Interviewer: The target is a CENP-V/GFA domain-containing protein from leotiomyceta.

Target sequence: MATTGSCSCGNIKWAFSGEPIVSCICHCNRCKRSNGSLCSLNLIVPAPSFRLPSGTPKAFTTQGGSGADATSHFCENCGSQLYITSSAAPGLVIIKSGTIDDVGLLEEKFKPTVEIHCDSKLGFVPNLTATSFAGQMPR

Starting binder: GLEEMLKIMIEAAQKDDDAFYFAGIVHWGLARRIEKLTPKEKKLLRELIEIYLEYMEEQGDESDESKRFMEYLKETIRRLEQ

The predicted pose of the binder on its target:
């Protein structure tokens, strides 16, 4: 059974088969800036399970202080950010959960179980999951 | 699927220290459903965790968060051996 998503205008569609590895929330400042929001809701999936049935997103790459890149894949027509890839995360696709076609899945089987970069979480935002980490995870 | 992903991650981790950036969260996600993994997926997950644990030991981070996470990784290895 495939899970599907799309950009706002419908030009780009993504899909993945199977289950995500994890549904997580990221409070880092890069996520806030790229989303224009409090945080980012992410579905992390195996790259071999991920497809683009329709359309081709435009890419924009930034480098972090450690040299690891992050590439945002977005619709150039409507601006929707669909997923992130990184040279530091080979084999993974980090889907922006809000682009999922069936948002009800985010309330149930894809409900986030962990939040990261909580040292950057805005003070008025309560804990959104039972498990939190100050940073990415211990490195 | 998972087998192919884990092979990619292991290969990258052997070549580049930065490839551990997401190993923790992948471990977190898969450890929660360890009983659903195939024998080959379990073997690959164990291999990845062992590389990640060695890396964490080399970093020498003595924080309580790091120590607790390292114990969690060791427990996952024990579960994979059953």
């Amino acid at each position: 059974m495939a899970t599907t998503g799309s950009c706002s205008c419908g030009n780009i569609k993504w899909a993945f088969s199977g289950e995500p590895i994890v549904s997580c929330i990221c409070h880092c400042n890069r996520c806030k800036r790229s989303n224009g929001s409090l945080c980012s809701l992410n579905l992390i999936v195996p790259a071999p399970s991920f497809r683009l049935p329709s359309g081709t997103p435009k890419a924009f790459t930034t480098q972090g202080g450690s040299g690891a890149d992050a590439t945002s894949h977005f619709c150039e027509n409507c601006g929707s950010q669909l997923y992130i890839t990184s040279s530091a995360a080979p084999g993974l696709v980090i889907i922006k959960s809000g682009t999922i076609d069936d948002v009800g899945l985010l309330e149930e089987k894809f409900k986030p179980t962990v939040e990261i970069h909580c040292d950057s979480k805005l003070g008025f935002v309560p804990n959104l999951t039972a498990t939190s980490f100050a940073g990415q995870m211990p490195r | 699927g998972l087998e192919e992903m884990l092979k990619i991650m292991i290969e990258a981790a052997q070549k580049d220290d930065d490839a551990f950036y997401f190993a923790g969260i992948v471990h977190w996600g898969l450890a929660r459903r360890i009983e659903k993994l195939t024998p080959k997926e379990k073997k690959l997950l164990r291999e990845l965790i062992e590389i990640y644990l060695e890396y964490m030991e080399e970093q020498g981070d003595e924080s309580d968060e790091s120590k607790r996470f390292m114990e969690y990784l060791k427990e996952t290895i024990r579960r994979l051996e059953q």

Designer: Every structure and outcome here comes from computed predictions of the interface, not from measurement.

Interviewer: If I introduce G1R, Y52V and F69Y into the binder, does predicted binding go down?

Designer: Yes, it drops sharply. In the starting binder, G1 only grazes the target, Y52 hydrogen-bonds to the backbone of target P138, and F69 rests against target M137 and P138. The candidate cannot be placed reliably on the target, and no single swap can be blamed. The start remains the working design.

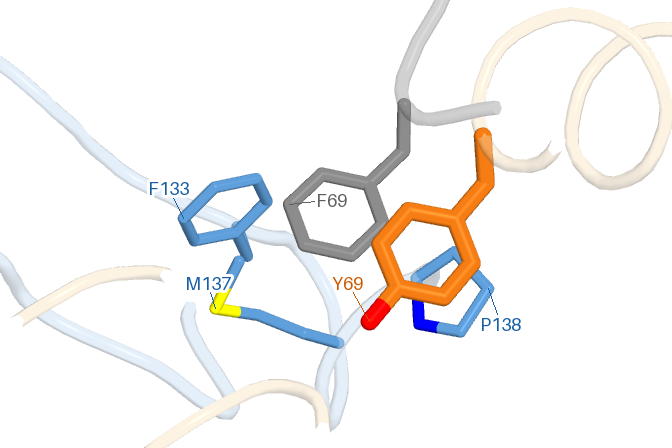
Binder swap F69Y near target F133, M137 and P138, with the old side chain gray, the new one orange and target residues blue. The close-ups each come from a single predicted structure, whose polar contacts are dashed; the text follows the consensus of the predictions, so the two can differ.

Interviewer: Does K36H strengthen the binder's hold on the target?

Designer: No, predicted binding stays roughly where it is. K36, on the binder's second helix, only brushes target E19, and histidine makes no lasting contact. There is probably little to lose here. Lysine stays.

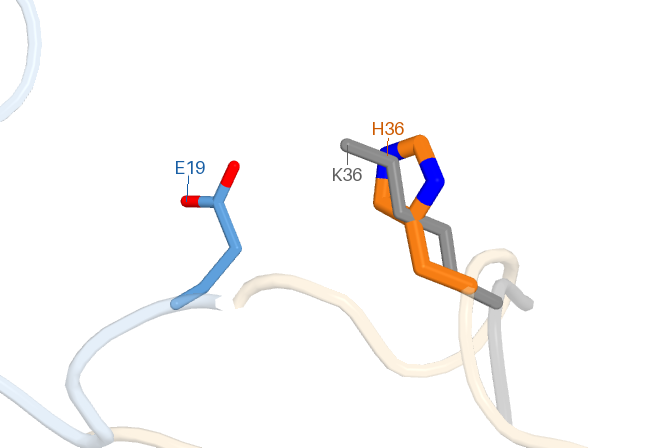
Binder swap K36H near target E19.

Interviewer: How does binding shift, if at all, with L30E?

Designer: It is predicted to shift far downward. L30, also on the second helix, lies against target I21, and with glutamate no dependable binding arrangement emerges. A charge is probably a poor partner for that hydrophobic side chain, so leucine stays.

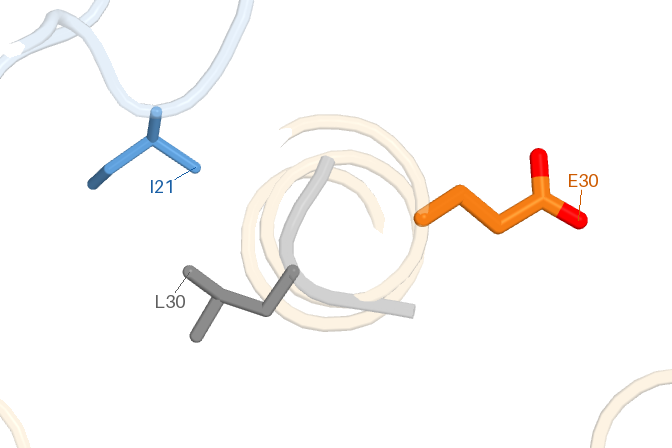
Binder swap L30E beside target I21, with the variant laid onto the earlier design's pose.

Interviewer: Would S66A leave the binder binding any differently from the working design?

Designer: Yes, more strongly, by prediction. S66, on the fourth helix, sits against target P138. Alanine makes less contact, while binder E65 moves against that proline and binder D18 loses its salt bridge to target R139. Alanine favors helices and may steady this one, though the contacts alone don't explain the gain. This candidate becomes the working design.

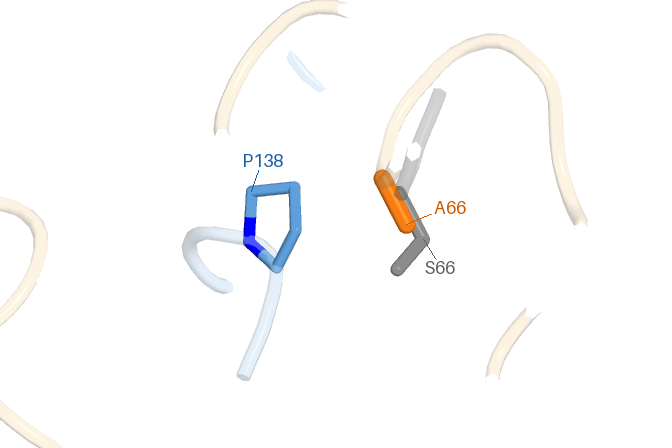
Binder swap S66A beside target P138.

Interviewer: Is the candidate with F22Y, W28Y and G60E worse at binding than the working design?

Designer: No, it is predicted to be about equivalent. Y22 keeps phenylalanine's contacts with target A88, A89 and I94. Y28 holds on to target V114, trading tryptophan's contacts with T131 and M137 for one with V22 and hydrogen bonding to T113. Loop position 60 stays clear of the target. Binder Y52 loses its hold on target P138 and R139, so gains and losses may cancel. None of the swaps is kept.

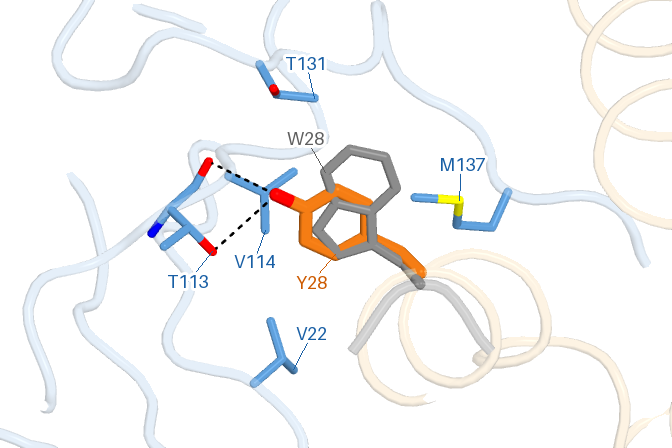
Binder swap W28Y among target V22, T113, V114, T131 and M137.

Interviewer: Does F69I raise, lower or preserve binding?

Designer: It lowers predicted binding greatly. Isoleucine on the fourth helix still reaches target M137 and P138, but binder W28, M56 and E65 lose contacts with M137, R139 and P138, respectively. The flat ring may support the surrounding packing in a way that a branched side chain cannot. F69 stays.

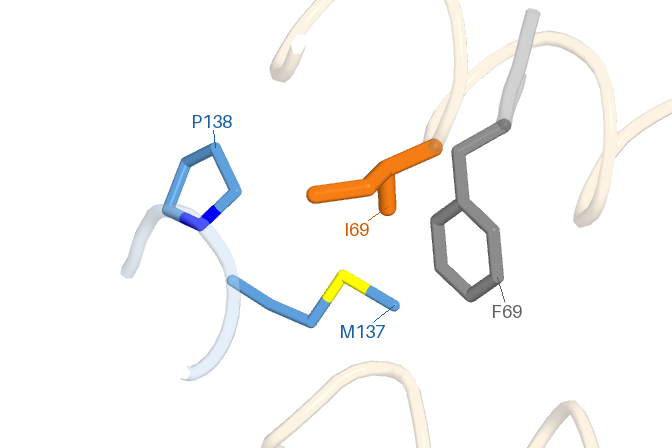
Binder swap F69I beside target M137 and P138.

Interviewer: If I introduce E65Y, does binding go down?

Designer: Yes, the prediction drops steeply. Tyrosine meets target F133 and P138, as glutamate does on the fourth helix, but the second helix changes its fit. Despite some new contacts, binder A19, Y21 and I25 let go of target P90, A88 and C24, respectively. The damage appears to lie away from the swap, which is discarded.

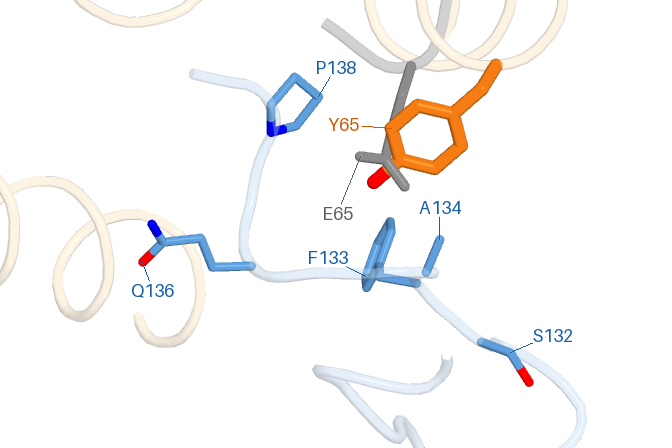
Binder swap E65Y near target S132, F133, A134, Q136 and P138.

Interviewer: Does E65M strengthen the hold?

Designer: No, predicted binding gets much weaker. Methionine loses touch with the target, and the same second-helix contacts disappear as with tyrosine. Both replacements remove a negative charge, so glutamate may help position the binder in a way that hydrophobic bulk cannot. E65 stays.

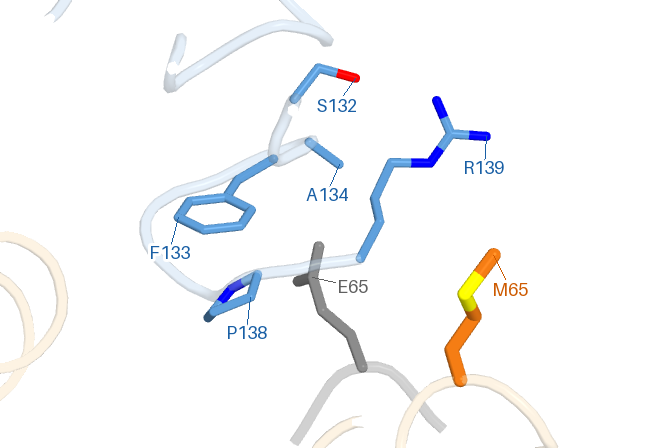
Binder swap E65M near target S132, F133, A134, P138 and R139.

Interviewer: Can you tell me how binding shifts with R33H?

Designer: It shifts downward in the prediction. R33, on the second helix, forms a salt bridge with target E19 and a hydrogen bond to the backbone of target P20. Histidine keeps neither, probably because its shorter, stiffer side chain cannot put a polar group in the same place. The swap is set aside.

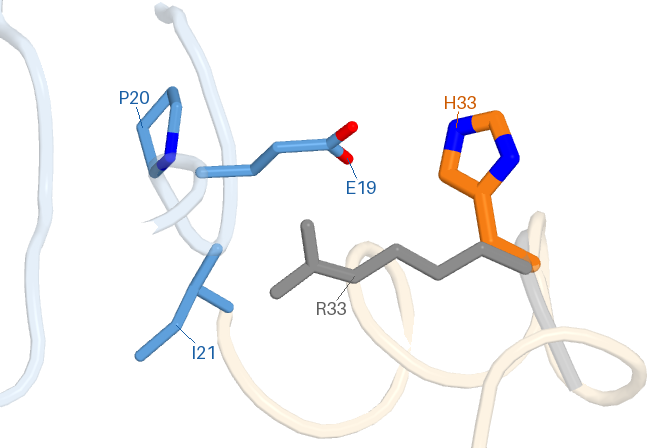
Binder swap R33H near target E19, P20 and I21.

Interviewer: Would L2N, Y21M and L30I together leave it binding any differently?

Designer: Yes, it is expected to bind far more weakly. Position 2, on the first helix, makes only glancing contact either way. On the second helix, M21 keeps target A88 but gives up tyrosine's contacts with Q136 and R139, and I30 scarcely reaches target I21. Either loss could matter, but their effects can't be separated. The working design stands.

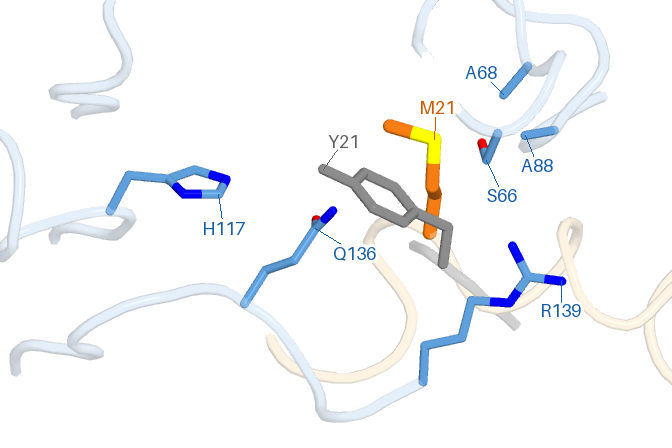
Binder swap Y21M among target S66, A68, A88, H117, Q136 and R139.

Interviewer: Is the A19M candidate worse at binding?

Designer: Yes, it is predicted to be worse. Alanine, early in the second helix, sits against target P90, and methionine does the same without finding a new partner. The contacts don't explain the decline, though the spot may suit a small side chain. A19 stays.

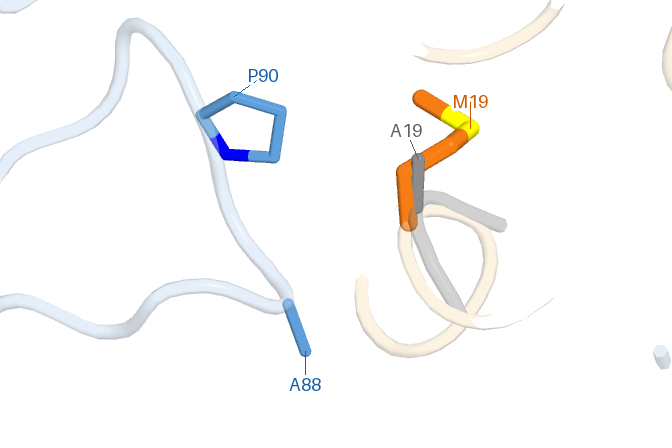
Binder swap A19M near target A88 and P90.

Interviewer: Does K15N raise, lower or preserve binding?

Designer: It raises predicted binding. Neither lysine nor asparagine at the end of the first helix makes lasting contact with the target, so any effect is presumably indirect, perhaps through charge or the turn into the next helix. The working design now carries S66A and K15N.

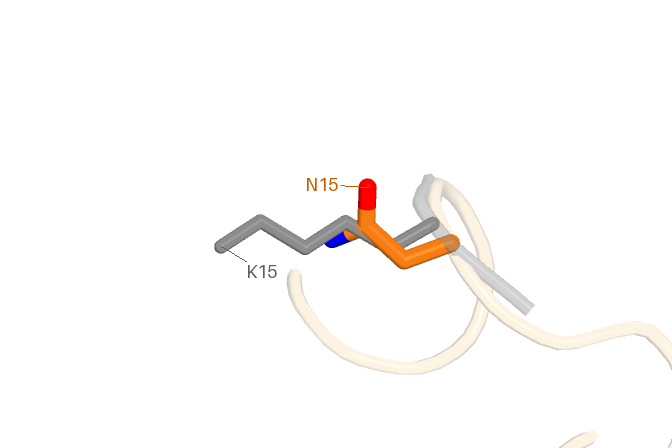
Binder swap K15N, with no target residue close enough to draw.

Interviewer: If I introduce E57K, does binding go down?

Designer: No, the prediction holds about steady. This third-helix position has no regular partner on the target before or after, which may be why reversing its charge matters so little. Glutamate stays.

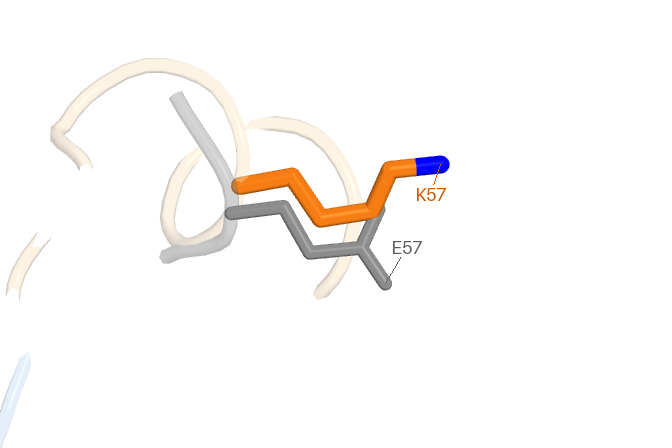
Binder swap E57K, with no target residue close enough to draw.

Interviewer: Does L30F strengthen the hold?

Designer: No, computed binding gets far weaker. Phenylalanine still meets target I21, but binder V26 loses that residue, and binder I25 loses target V22 and C24. New contacts elsewhere, including a salt bridge from binder D18 to target R139, don't compensate. The ring may push the helix off this strand. With glutamate also faring badly, the site seems to need both leucine's hydrophobicity and its shape, so L30 stays.

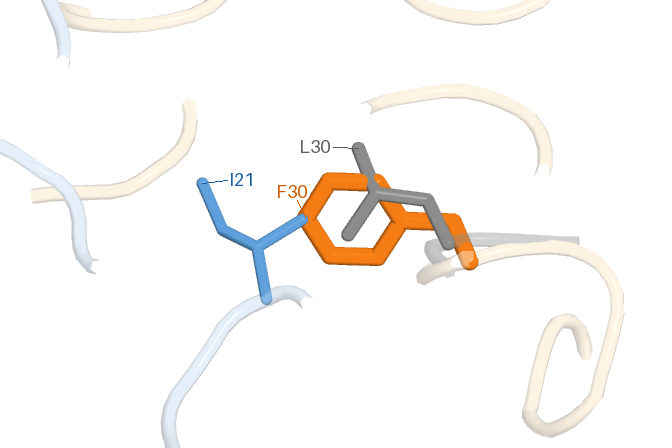
Binder swap L30F beside target I21.

Interviewer: How does binding shift with F69A?

Designer: Downward, according to the prediction. Phenylalanine now spans target F133, M137 and P138, whereas alanine reaches only P138. Binder I25 also loses target I44 and M137, and binder F22 loses target A88. The decline is milder than with isoleucine, so shape probably matters more than bulk alone. The ring stays.

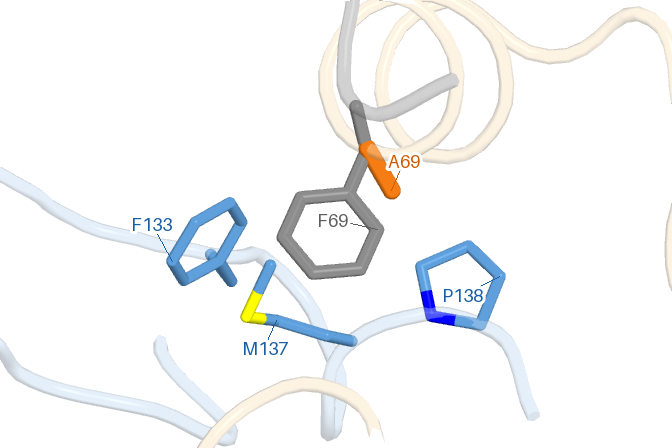
Binder swap F69A near target F133, M137 and P138.

Interviewer: Would L2K, A19W and F22W change how it binds?

Designer: Yes, it is predicted to bind much more weakly. Position 2 remains marginal, and W19 meets target P90 just as alanine does. W22 gives up target A88 but adds I44, L92 and I116, while binder M5 and E65 lose target G91 and P138, respectively. The large rings may disturb the fit, though no swap is isolated. None is kept.

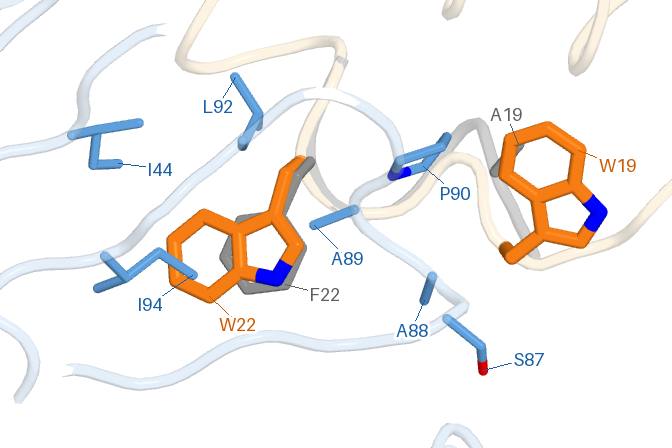
Binder swaps F22W and A19W near target I44, S87, A88, A89, P90, L92 and I94.

Interviewer: Is the candidate with M5L, F22W and Y55W worse at binding?

Designer: Yes, far worse in the prediction. L5 keeps methionine's first-helix contacts with target I21, P46, G91 and L92. W22 adds target L92, and W55 on the third helix still meets target R139. However, binder A12 loses target P90, and binder Y52 and M56 lose R139. Both candidates containing F22W fare badly, which casts suspicion on it without proving it responsible. The working design is unchanged.

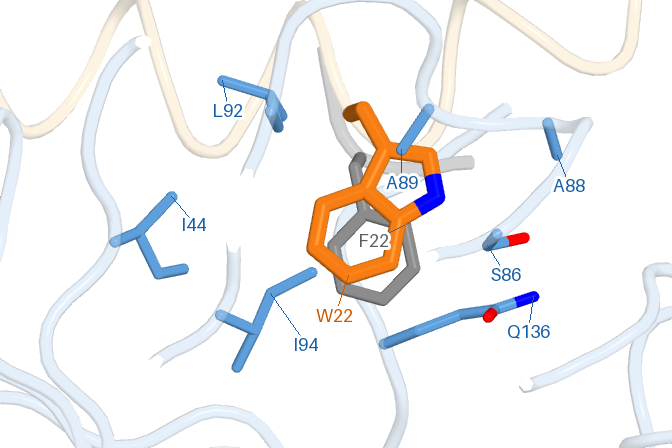
Binder swap F22W among target I44, S86, A88, A89, L92, I94 and Q136.

Interviewer: Does D18S raise, lower or preserve binding?

Designer: It lowers predicted binding. D18, at the start of the second helix, only skims target S66 and A88, and serine skims just A88. Binder Y21 gains a backbone hydrogen bond with target A88, but both it and binder Y52 lose target R139. The negative charge may help keep that arginine nearby, even without a steady salt bridge. D18 stays.

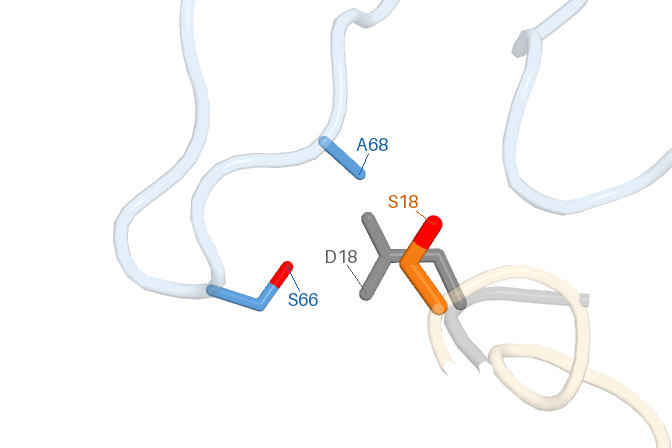
Binder swap D18S near target S66 and A68.

Interviewer: If I introduce R33Q, K40E and I51L, does binding go down?

Designer: No, the prediction goes up. Glutamine gives up the salt bridge to target E19 but hydrogen-bonds to the backbone of target P20 and I21, which histidine does not. Positions 40 and 51, on the third helix, stay away from the target. Binder W28 gains a hydrogen bond to target T113 and binder F22 reaches target L92, while binder K36 and E65 lose some contacts. Glutamine's flexible amide may suit the exposed backbone, but the gain belongs to the swaps as a group, and all are carried forward.

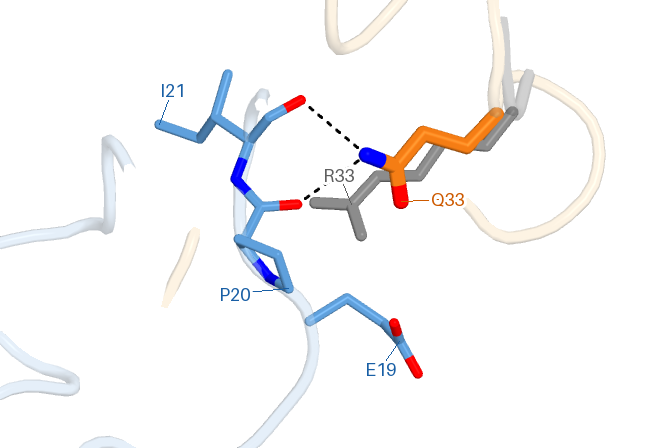
Binder swap R33Q near target E19, P20 and I21.

Interviewer: Which design is best overall?

Designer: The one with K15N, R33Q, K40E, I51L and S66A. It is predicted to bind far better than the start, with a confidently modelled interface.

Final binder: GLEEMLKIMIEAAQNDDDAFYFAGIVHWGLARQIEKLTPEEKKLLRELIELYLEYMEEQGDESDEAKRFMEYLKETIRRLEQ

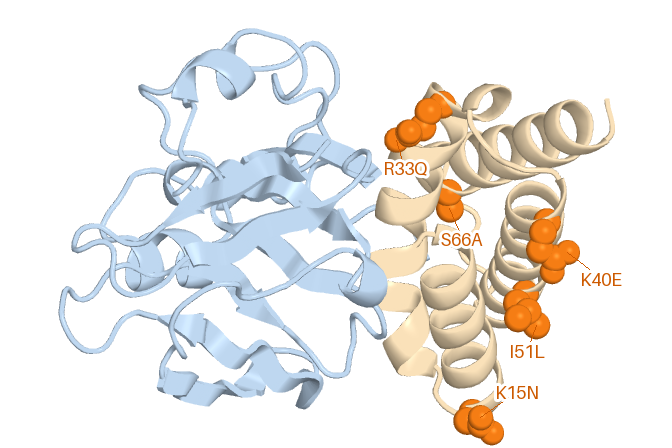
The final complex, with the target pale blue, the binder pale orange and side chains that differ from the start as orange spheres.

Interviewer: What does this target want from a binder?

Designer: The predictions favor closely fitted hydrophobic side chains at the center. Binder F22, I25, V26 and L30 cover the target's strands around I21, V22, I44, L92 and I94, while binder M5, I8 and A12 line its P90 to L92 stretch. Position 30 does best with leucine, and position 19 with little bulk.

Toward the target's tail, from F133 to R139, they favor phenylalanine at binder position 69, supported by the rings of Y21, W28, Y52 and Y55 and by M56. At the edges, they favor acidic side chains at binder positions 18 and 65, alanine at 66, and a side chain at 33 that can hydrogen-bond to the target's backbone. Asparagine at 15 helps without direct contact.

They disfavor a charge or a ring at binder position 30, aliphatic replacements at 69, and hydrophobic ones at 65. Tryptophan at 22 also deserves caution, since a larger side chain can keep or add local contacts while the rest of the interface loosens.